# Editing a nanobody against a bacterial DUF3703 protein

A histidine, able both to form hydrogen bonds and to stack against aromatic rings, lay at the centre of a mostly helical site on the target, a bacterial DUF3703 domain-containing protein. The binder was a nanobody (VHH). All structures and binding outcomes described here were predicted by computation, not measured.

Target sequence: MNIRQAVKPYVVERLHMAKSAFLNDQSKEGFRHLENAHVLGQHSTYFHTRVHFEMLKYGFRQGDTNEVFGQILRIIGAITKTSLGLLPRGNTGGANVSAFKSMPISPENLAILDKIKHESK

Starting nanobody: QVQLQESGGGLVQAGGSLRLSCAVSGITFSGASMYWYRQAPGKQRELVAIIGYLGITDYADSAKGRFTISRDNTKNTVYLQMDNLKPEDTAVYYCNAFVDDTNYWGQGTQVTVSS

Here is the predicted structure of the unmutated complex.
Amino acid sequence: MNIRQAVKPYVVERLHMAKSAFLNDQSKEGFRHLENAHVLGQHSTYFHTRVHFEMLKYGFRQGDTNEVFGQILRIIGAITKTSLGLLPRGNTGGANVSAFKSMPISPENLAILDKIKHESK
Amino acid sequence: QVQLQESGGGLVQAGGSLRLSCAVSGITFSGASMYWYRQAPGKQRELVAIIGYLGITDYADSAKGRFTISRDNTKNTVYLQMDNLKPEDTAVYYCNAFVDDTNYWGQGTQVTVSS
Repeated sequence: MNIRQAVKPYVVERLHMAKSAFLNDQSKEGFRHLENAHVLGQHSTYFHTRVHFEMLKYGFRQGDTNEVFGQILRIIGAITKTSLGLLPRGNTGGANVSAFKSMPISPENLAILDKIKHESK
Repeated sequence: QVQLQESGGGLVQAGGSLRLSCAVSGITFSGASMYWYRQAPGKQRELVAIIGYLGITDYADSAKGRFTISRDNTKNTVYLQMDNLKPEDTAVYYCNAFVDDTNYWGQGTQVTVSS
């Protein structure tokens, strides 16, 4: 199954886009890129943890204590759940989504994944 | 020296079309993510469209279905095709490149859409 390997460069590109957005004071757009990176990268322990770390930094920048605390728990969970194979499908990774809840992949995220697959080469 | 030069702006009637161009020099264009932003008088600068270095495109809700971002790596140029223009699209449009953890900005091109 090559889809997981094929998406990794796009996870990196989403993280790149998130950084640009945050530096340009587009905080909501930056977080949307992190959410998309989470969907694409959550089956890699490295990228799963990396995305949550970027979301943690976002929480600090916004002064959002709920986001900061939630992302600390998510980082712990990414290390343990990825090692144990307990990954909910379609989880966007924000603090407002339970770490243990599997969710249907949203139509928007399905469109993004399909676009990435059609444009990957 | 990094330079981003926008062109193609102007006055157009509602329902019309314009194609903006941004010629880029001084960076490795094929490794840059390219963006169009716009700023109307009295408003905050807002993202319009994105094209990444791997070809992923993304659009603000206000641009979806009407605007198309594209790039030509042989000309180091990014484009914004704007169709079905509306008066609310009136703004200064800015080209932005992100590469090597640095944002680079053009000086902007004025787009004015008359009713």

Residues are numbered sequentially along each chain, not by an antibody scheme. The target histidine, H16, met binder residues from all three loops: S33 in CDR1, Y53 in CDR2 and F98 in CDR3. To one side, CDR2 covered target P9, Y10 and E13, and to the other, CDR3 covered target K19, S20, L23 and N24. Each trial edited the best design so far, called the template, and was compared with it.

## Trial 1: G52F/D58N

G52F/D58N was predicted to be strongly deleterious. In CDR2, G52 had grazed target E13 and M17, while D58 had formed a salt bridge with target R14 near the like-charged E29. The variant could not be placed reliably on the target. Crowding at position 52 and loss of the salt bridge were both plausible causes.

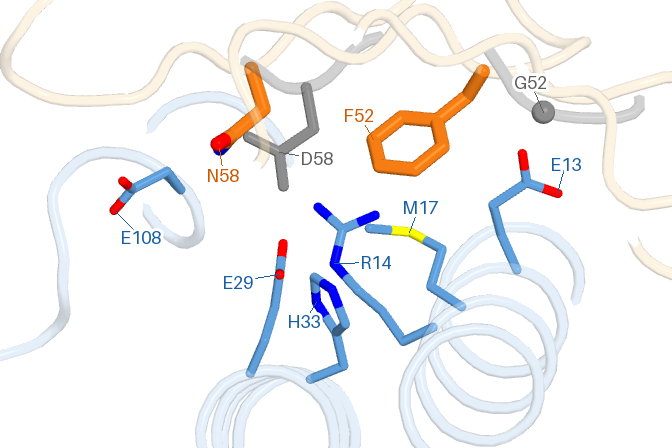
G52F and D58N are shown with old side chains in gray, new ones in orange and target residues, including E13, R14, M17 and E29, in blue. Each close-up shows one of several predicted models, with close polar atoms joined by dashes; only those that persist from model to model count as bonds in the text.

## Trial 2: S33T/D101E

S33T/D101E was expected to hurt binding. Threonine in CDR1 rested against target M17 instead of hydrogen bonding to H16, and binder N96 lost its hydrogen bond to target N24. In CDR3, glutamate preserved the salt bridge to target K19, so the missing hydrogen bonds seemed the likelier explanation.

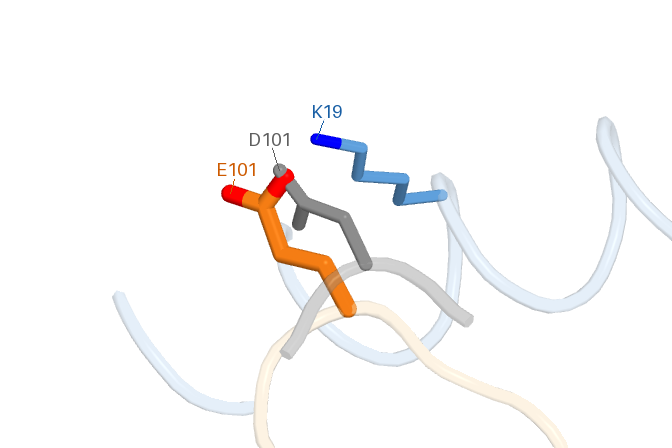
D101E is shown beside target K19.

## Trial 3: L54M/F98L

The L54M/F98L variant was predicted to bind more weakly. Methionine kept the CDR2 contacts with target P9, Y10 and E13 and added a backbone hydrogen bond to K115. Leucine at 98 still met target K19, S20 and L23 but no longer held H16. Binder S33 and Y53 also let go of that histidine, and the salt bridge to target R14 disappeared, suggesting a wider loosening.

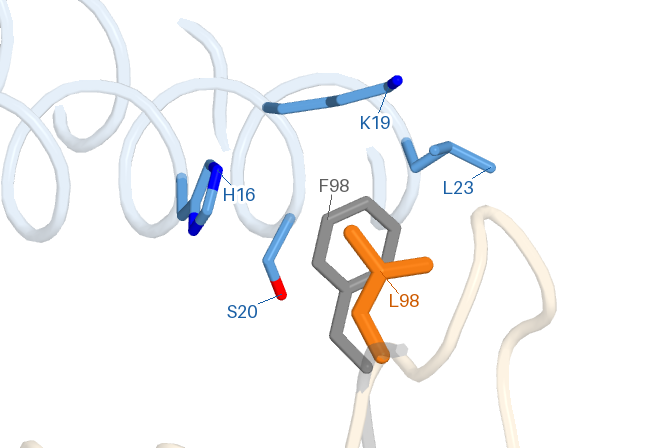
F98L is shown with target H16, K19, S20 and L23.

## Trial 4: S33N/I56L

S33N/I56L gave a predicted loss. Asparagine at 33 exchanged the hydrogen bond to target H16 for contact with M17. In CDR2, residue 56 moved from target Y10 and E13 to R14 and M17, perhaps disturbing binder D58, whose salt bridge to R14 vanished. Binder Y53 and N96 also lost contacts.

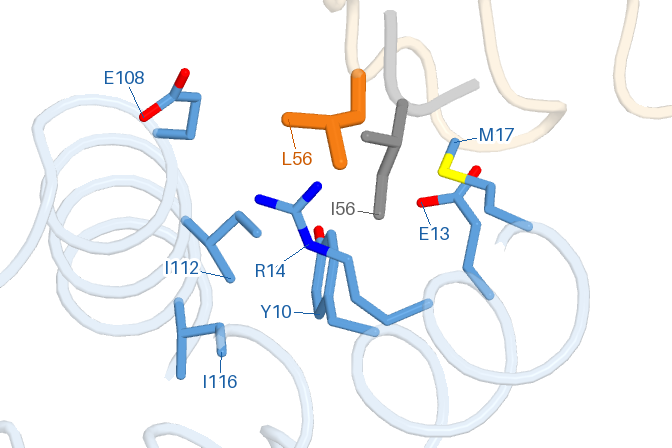
I56L is shown among target residues including Y10, E13, R14 and M17.

## Trial 5: N96T/F98S

A large predicted loss followed N96T/F98S. Both edits shortened CDR3 side chains. Threonine lost the hydrogen bond to target N24, and serine offered a hydrogen bond to target S20 where phenylalanine had covered H16, K19, S20 and L23. Binder S33 and Y53 again released target H16. A small polar group probably could not replace the ring's broad surface.

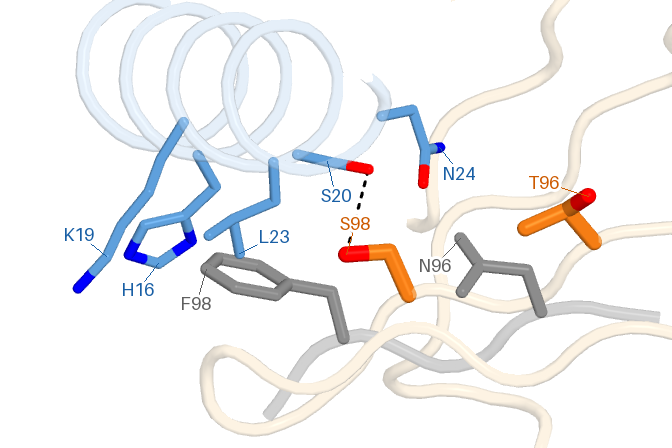
N96T and F98S are shown with target H16, K19, S20, L23 and N24.

## Trial 6: Y35L/D101N

The Y35L/D101N variant was expected to be a weaker binder. Leucine in CDR1 scarcely reached target S20, against which tyrosine had rested, and neutral asparagine gave up the salt bridge to target K19. Hydrogen bonds from binder N96 and F98 were lost too. Either edit could have been responsible.

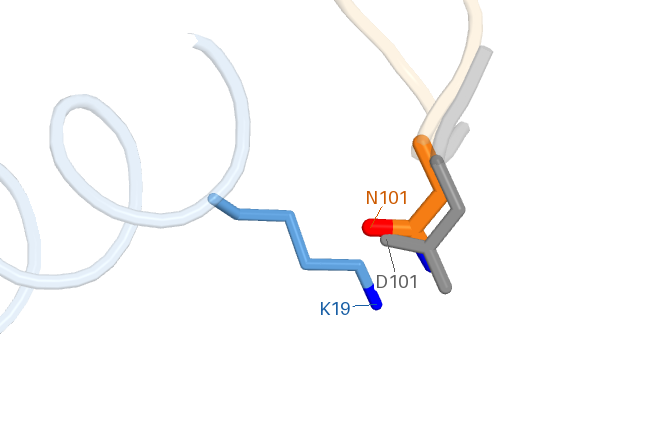
D101N is shown next to target K19.

## Trial 7: D58H/N103L

D58H/N103L was predicted to be beneficial. Histidine surrendered the salt bridge to target R14 but lay against target R32 and E108, hydrogen bonding to both. It also removed a negative charge near target E29, which may have relieved repulsion. In CDR3, leucine traded hydrogen bonds to target S20 and N24 for packing against L23 and N24.

Elsewhere, binder L54 gained a backbone hydrogen bond to target K115, and binder I50 drew away from target M17. Neither edit could be credited alone, and both were carried into the new template.

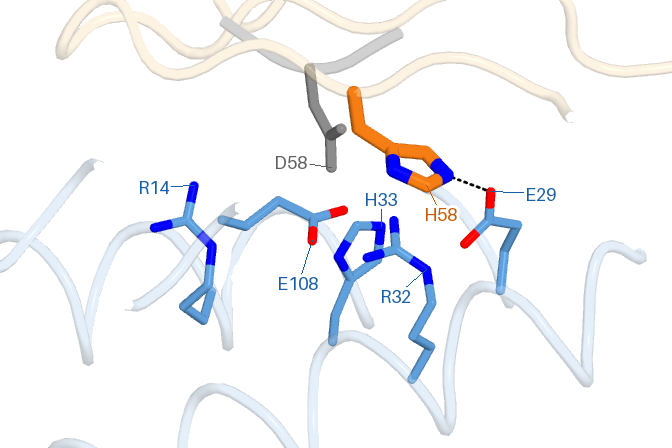
D58H is shown with target R14, E29, R32, H33 and E108.

## Trial 8: S33T/I56V

S33T/I56V was predicted to be deleterious. In the new template, I56 nestled among target Y10, E108, A111 and I112, whereas the shorter valine reached only Y10 and I112. Threonine at 33 kept the hydrogen bond to target H16 this time, so reduced packing at 56 was the more apparent, though unproven, cause.

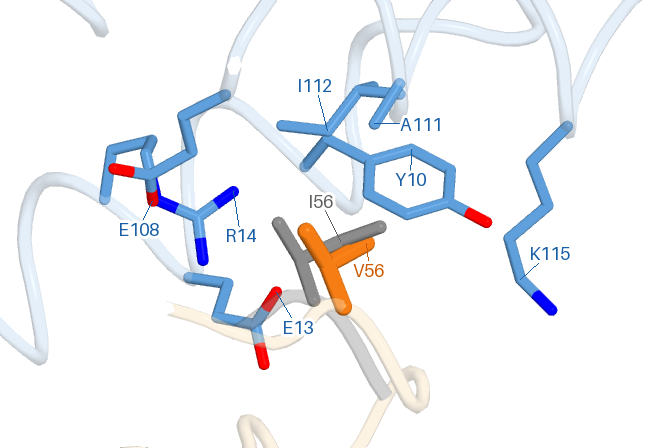
I56V is shown among target residues including Y10, E108, A111 and I112.

## Trial 9: Y53R/F98Y

Y53R/F98Y was expected to hurt binding severely. Both original rings had leaned on target H16, with binder Y53 also covering target E13. Arginine might have seemed a natural partner for that glutamate, and tyrosine added only a hydroxyl at 98. Yet no dependable model of the complex emerged, leaving no new contacts to explain the result.

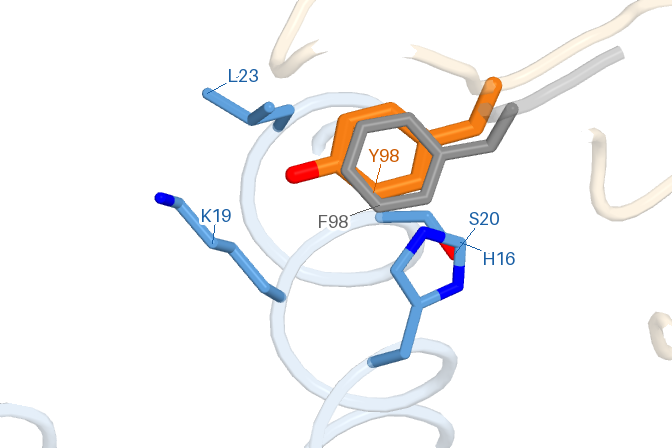
F98Y is shown beside target H16, K19, S20 and L23.

## Trial 10: L54W/N96Q

The L54W/N96Q variant was predicted to bind far more weakly. Tryptophan still covered target P9, Y10 and E13, and glutamine still hydrogen bonded to target N24. However, backbone hydrogen bonds to target K115 and H16 disappeared, as did contact between framework Y37 and target Q26. The larger side chains may have shifted the binder, although the contacts did not fully explain so large an effect.

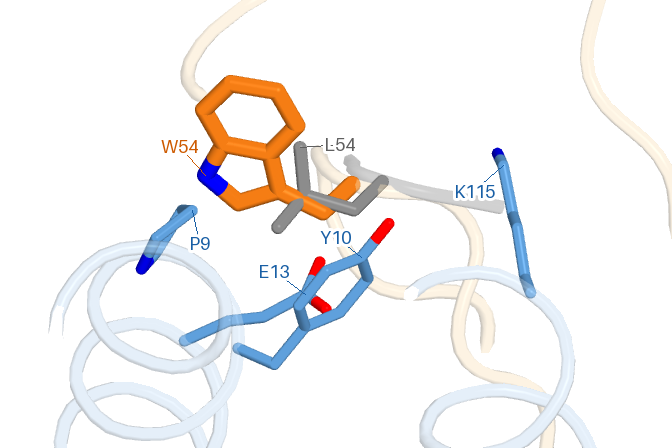
L54W is shown with target P9, Y10, E13 and K115.

## Trial 11: Y53L/I56A

Y53L/I56A produced a large predicted loss. The edits removed the ring lying over target E13 and H16 and most of the side chain reaching target Y10, E108, A111 and I112. The variant's position on the target was uncertain, but CDR2 had plausibly lost too much packing surface.

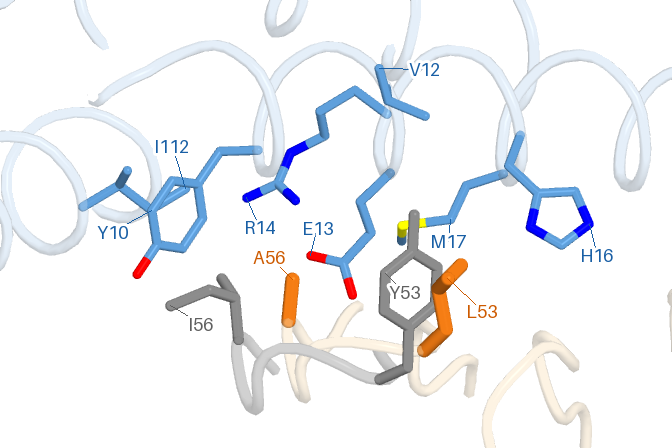
Y53L and I56A are shown with target residues including Y10, E13, H16 and I112.

## Trial 12: S33H/I56Y

With S33H/I56Y, the nanobody was expected to be a much weaker binder. The new histidine touched target E13, H16 and M17 but lacked serine's hydrogen bond. Tyrosine left target Y10, A111 and I112 for R14, M17 and the target's own H33, and hydrogen bonded to target R32. Meanwhile, binder Y53, L54 and F98 each lost an interaction, suggesting that the added bulk made contacts at its neighbours' expense.

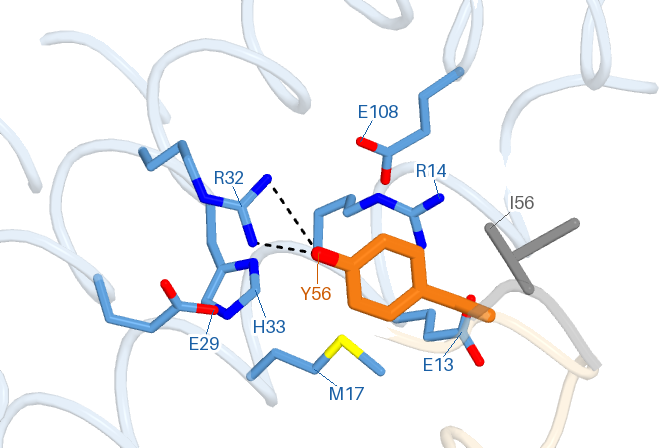
I56Y is shown among target residues including R14, M17, R32, H33 and E108.

## Trial 13: S33N/L54S

S33N/L54S was predicted to be highly deleterious. Asparagine hydrogen bonded to the backbone of target E13 instead of to H16. Serine at 54 also bonded to target E13 but lost leucine's contacts with P9 and K115, while binder I56 slipped off target Y10. The new polar bonds apparently did not compensate for the lost packing.

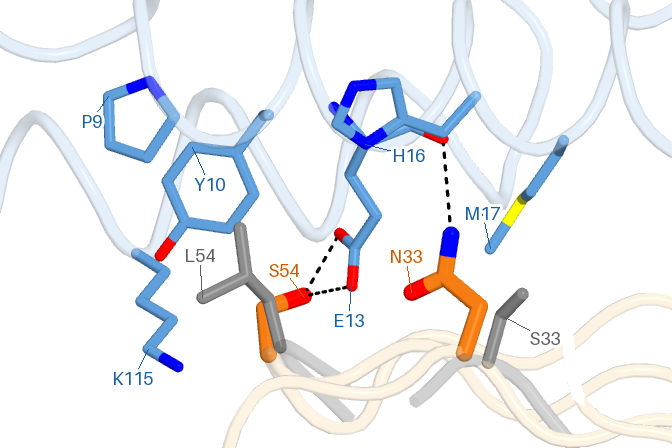
S33N and L54S are shown with target P9, Y10, E13, H16, M17 and K115.

## Trial 14: I50V/Y53L

I50V/Y53L was expected to hurt binding greatly. In CDR2, I50 had only brushed the target, whereas Y53 had pressed against target E13 and H16. The complex could not be modelled with confidence. As in trial 11, suspicion fell on removal of the ring, although Y53L was never tested alone.

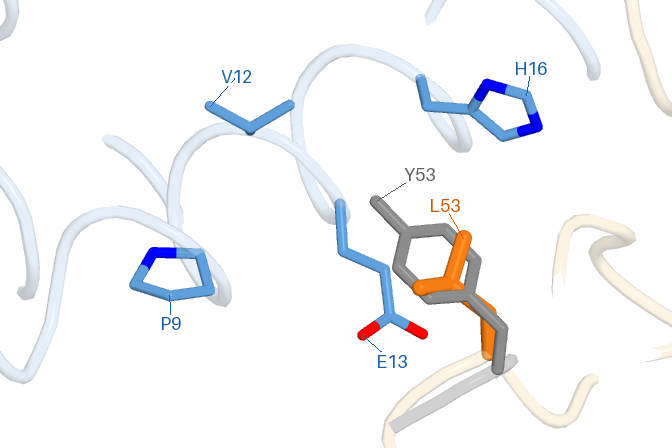
Y53L is shown beside target P9, V12, E13 and H16.

## Trial 15: V99A/L103N

The V99A/L103N variant was predicted to bind more tightly. In CDR3, valine had only skimmed target H16, and alanine made no lasting contact. The restored asparagine at 103 hydrogen bonded to target N24 and to both the side chain and backbone of S20, while binder Y35 lost a hydrogen bond to that serine.

An amide plausibly suited this polar patch better than leucine, though an indirect contribution from A99 remained possible. Both edits entered the template.

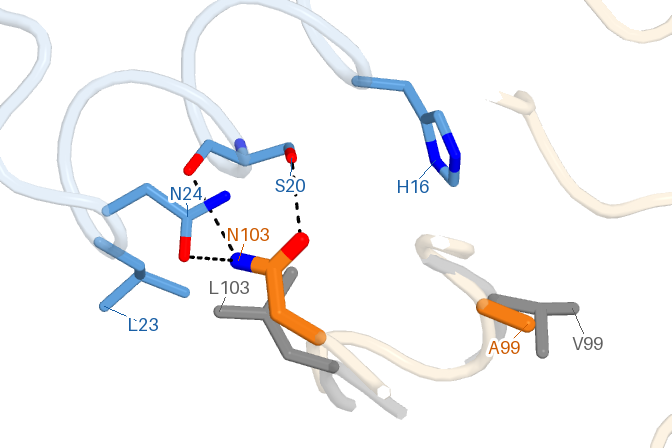
V99A and L103N are shown with target H16, S20, L23 and N24.

## Trial 16: Y53T/L54F

Y53T/L54F brought a large predicted loss. The original pair had covered target P9, Y10, E13 and H16 and made backbone hydrogen bonds to E13 and K115. No reliable arrangement was found for the variant. Shrinking one side chain while enlarging the next may have spoiled the fit of CDR2 against the helix.

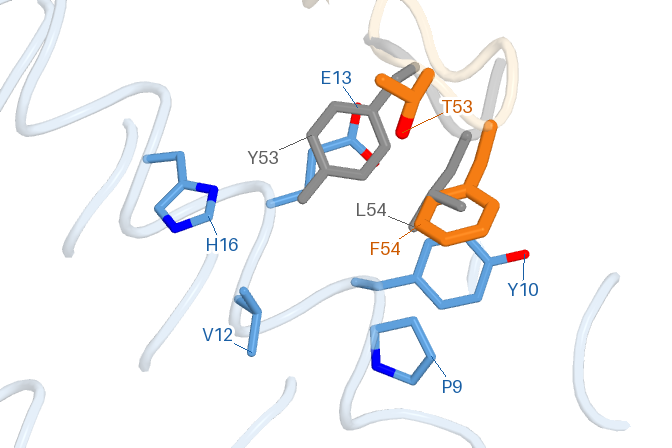
Y53T and L54F are shown with target P9, Y10, V12, E13 and H16.

## Trial 17: G52K/I56L

The G52K/I56L variant was predicted to bind much more weakly. Lysine put a long side chain where glycine had lain close to target E13 and M17, and leucine altered the branching that had fitted target Y10, E108, A111 and I112. The new contacts could not be established. Together with trial 1, the result suggested little room at position 52.

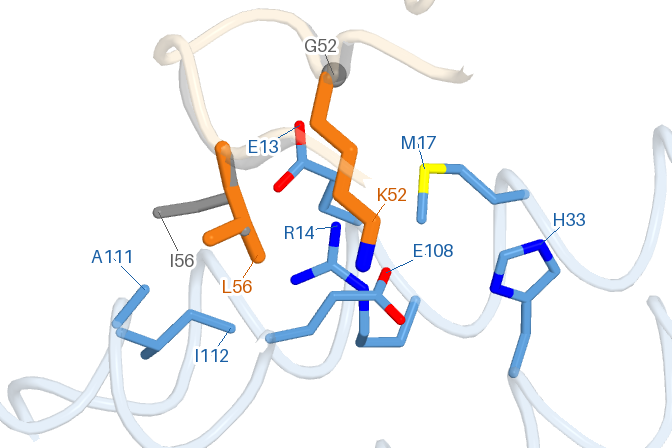
G52K and I56L are laid onto the earlier design's pose, near target residues including E13, M17, E108 and I112.

## The final design

The template from trial 15 was the best overall. It differed from the start by D58H/V99A, since position 103 had returned to asparagine. It was expected to be a stronger binder than the starting nanobody, and its interface was modelled with moderate confidence.

Final nanobody: QVQLQESGGGLVQAGGSLRLSCAVSGITFSGASMYWYRQAPGKQRELVAIIGYLGITHYADSAKGRFTISRDNTKNTVYLQMDNLKPEDTAVYYCNAFADDTNYWGQGTQVTVSS

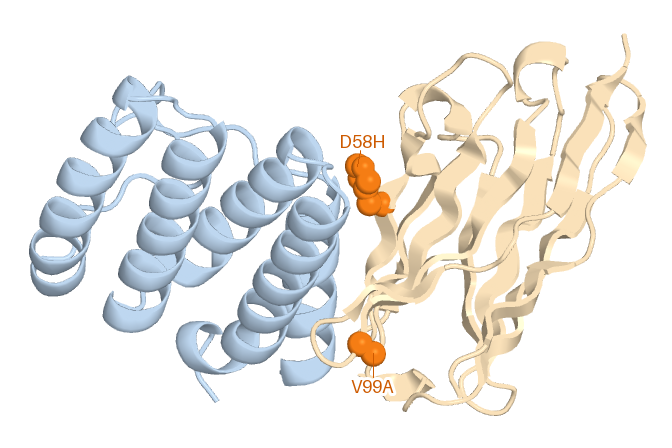
The final complex is shown with the target in pale blue, the binder in pale orange and the side chains that differ from the start as orange spheres.

## What this target wants from a binder

Because edits came in pairs, preferences at single positions remained inferences. At the centre, the predictions favored a small serine at binder position 33, tyrosine at 53 and phenylalanine at 98, all gathered around target H16. Beside them, they favored medium-sized aliphatic side chains: L54 against target P9, Y10 and E13, and I56 between target Y10 and the helix bearing I112.

Around this core, the predictions favored matched polar groups. Binder H58 paired with target R32 and E108, an acidic residue at 101 with target K19, and asparagines at 96 and 103 with the patch formed by target S20 and N24. Position 99 needed no steady contact.

The changes to avoid were bulk at 33 or 52, replacement of the rings at 35, 53 or 98, and altered size or branching at 54 or 56. New contacts did not rescue any variant that loosened the modelled hold on target H16.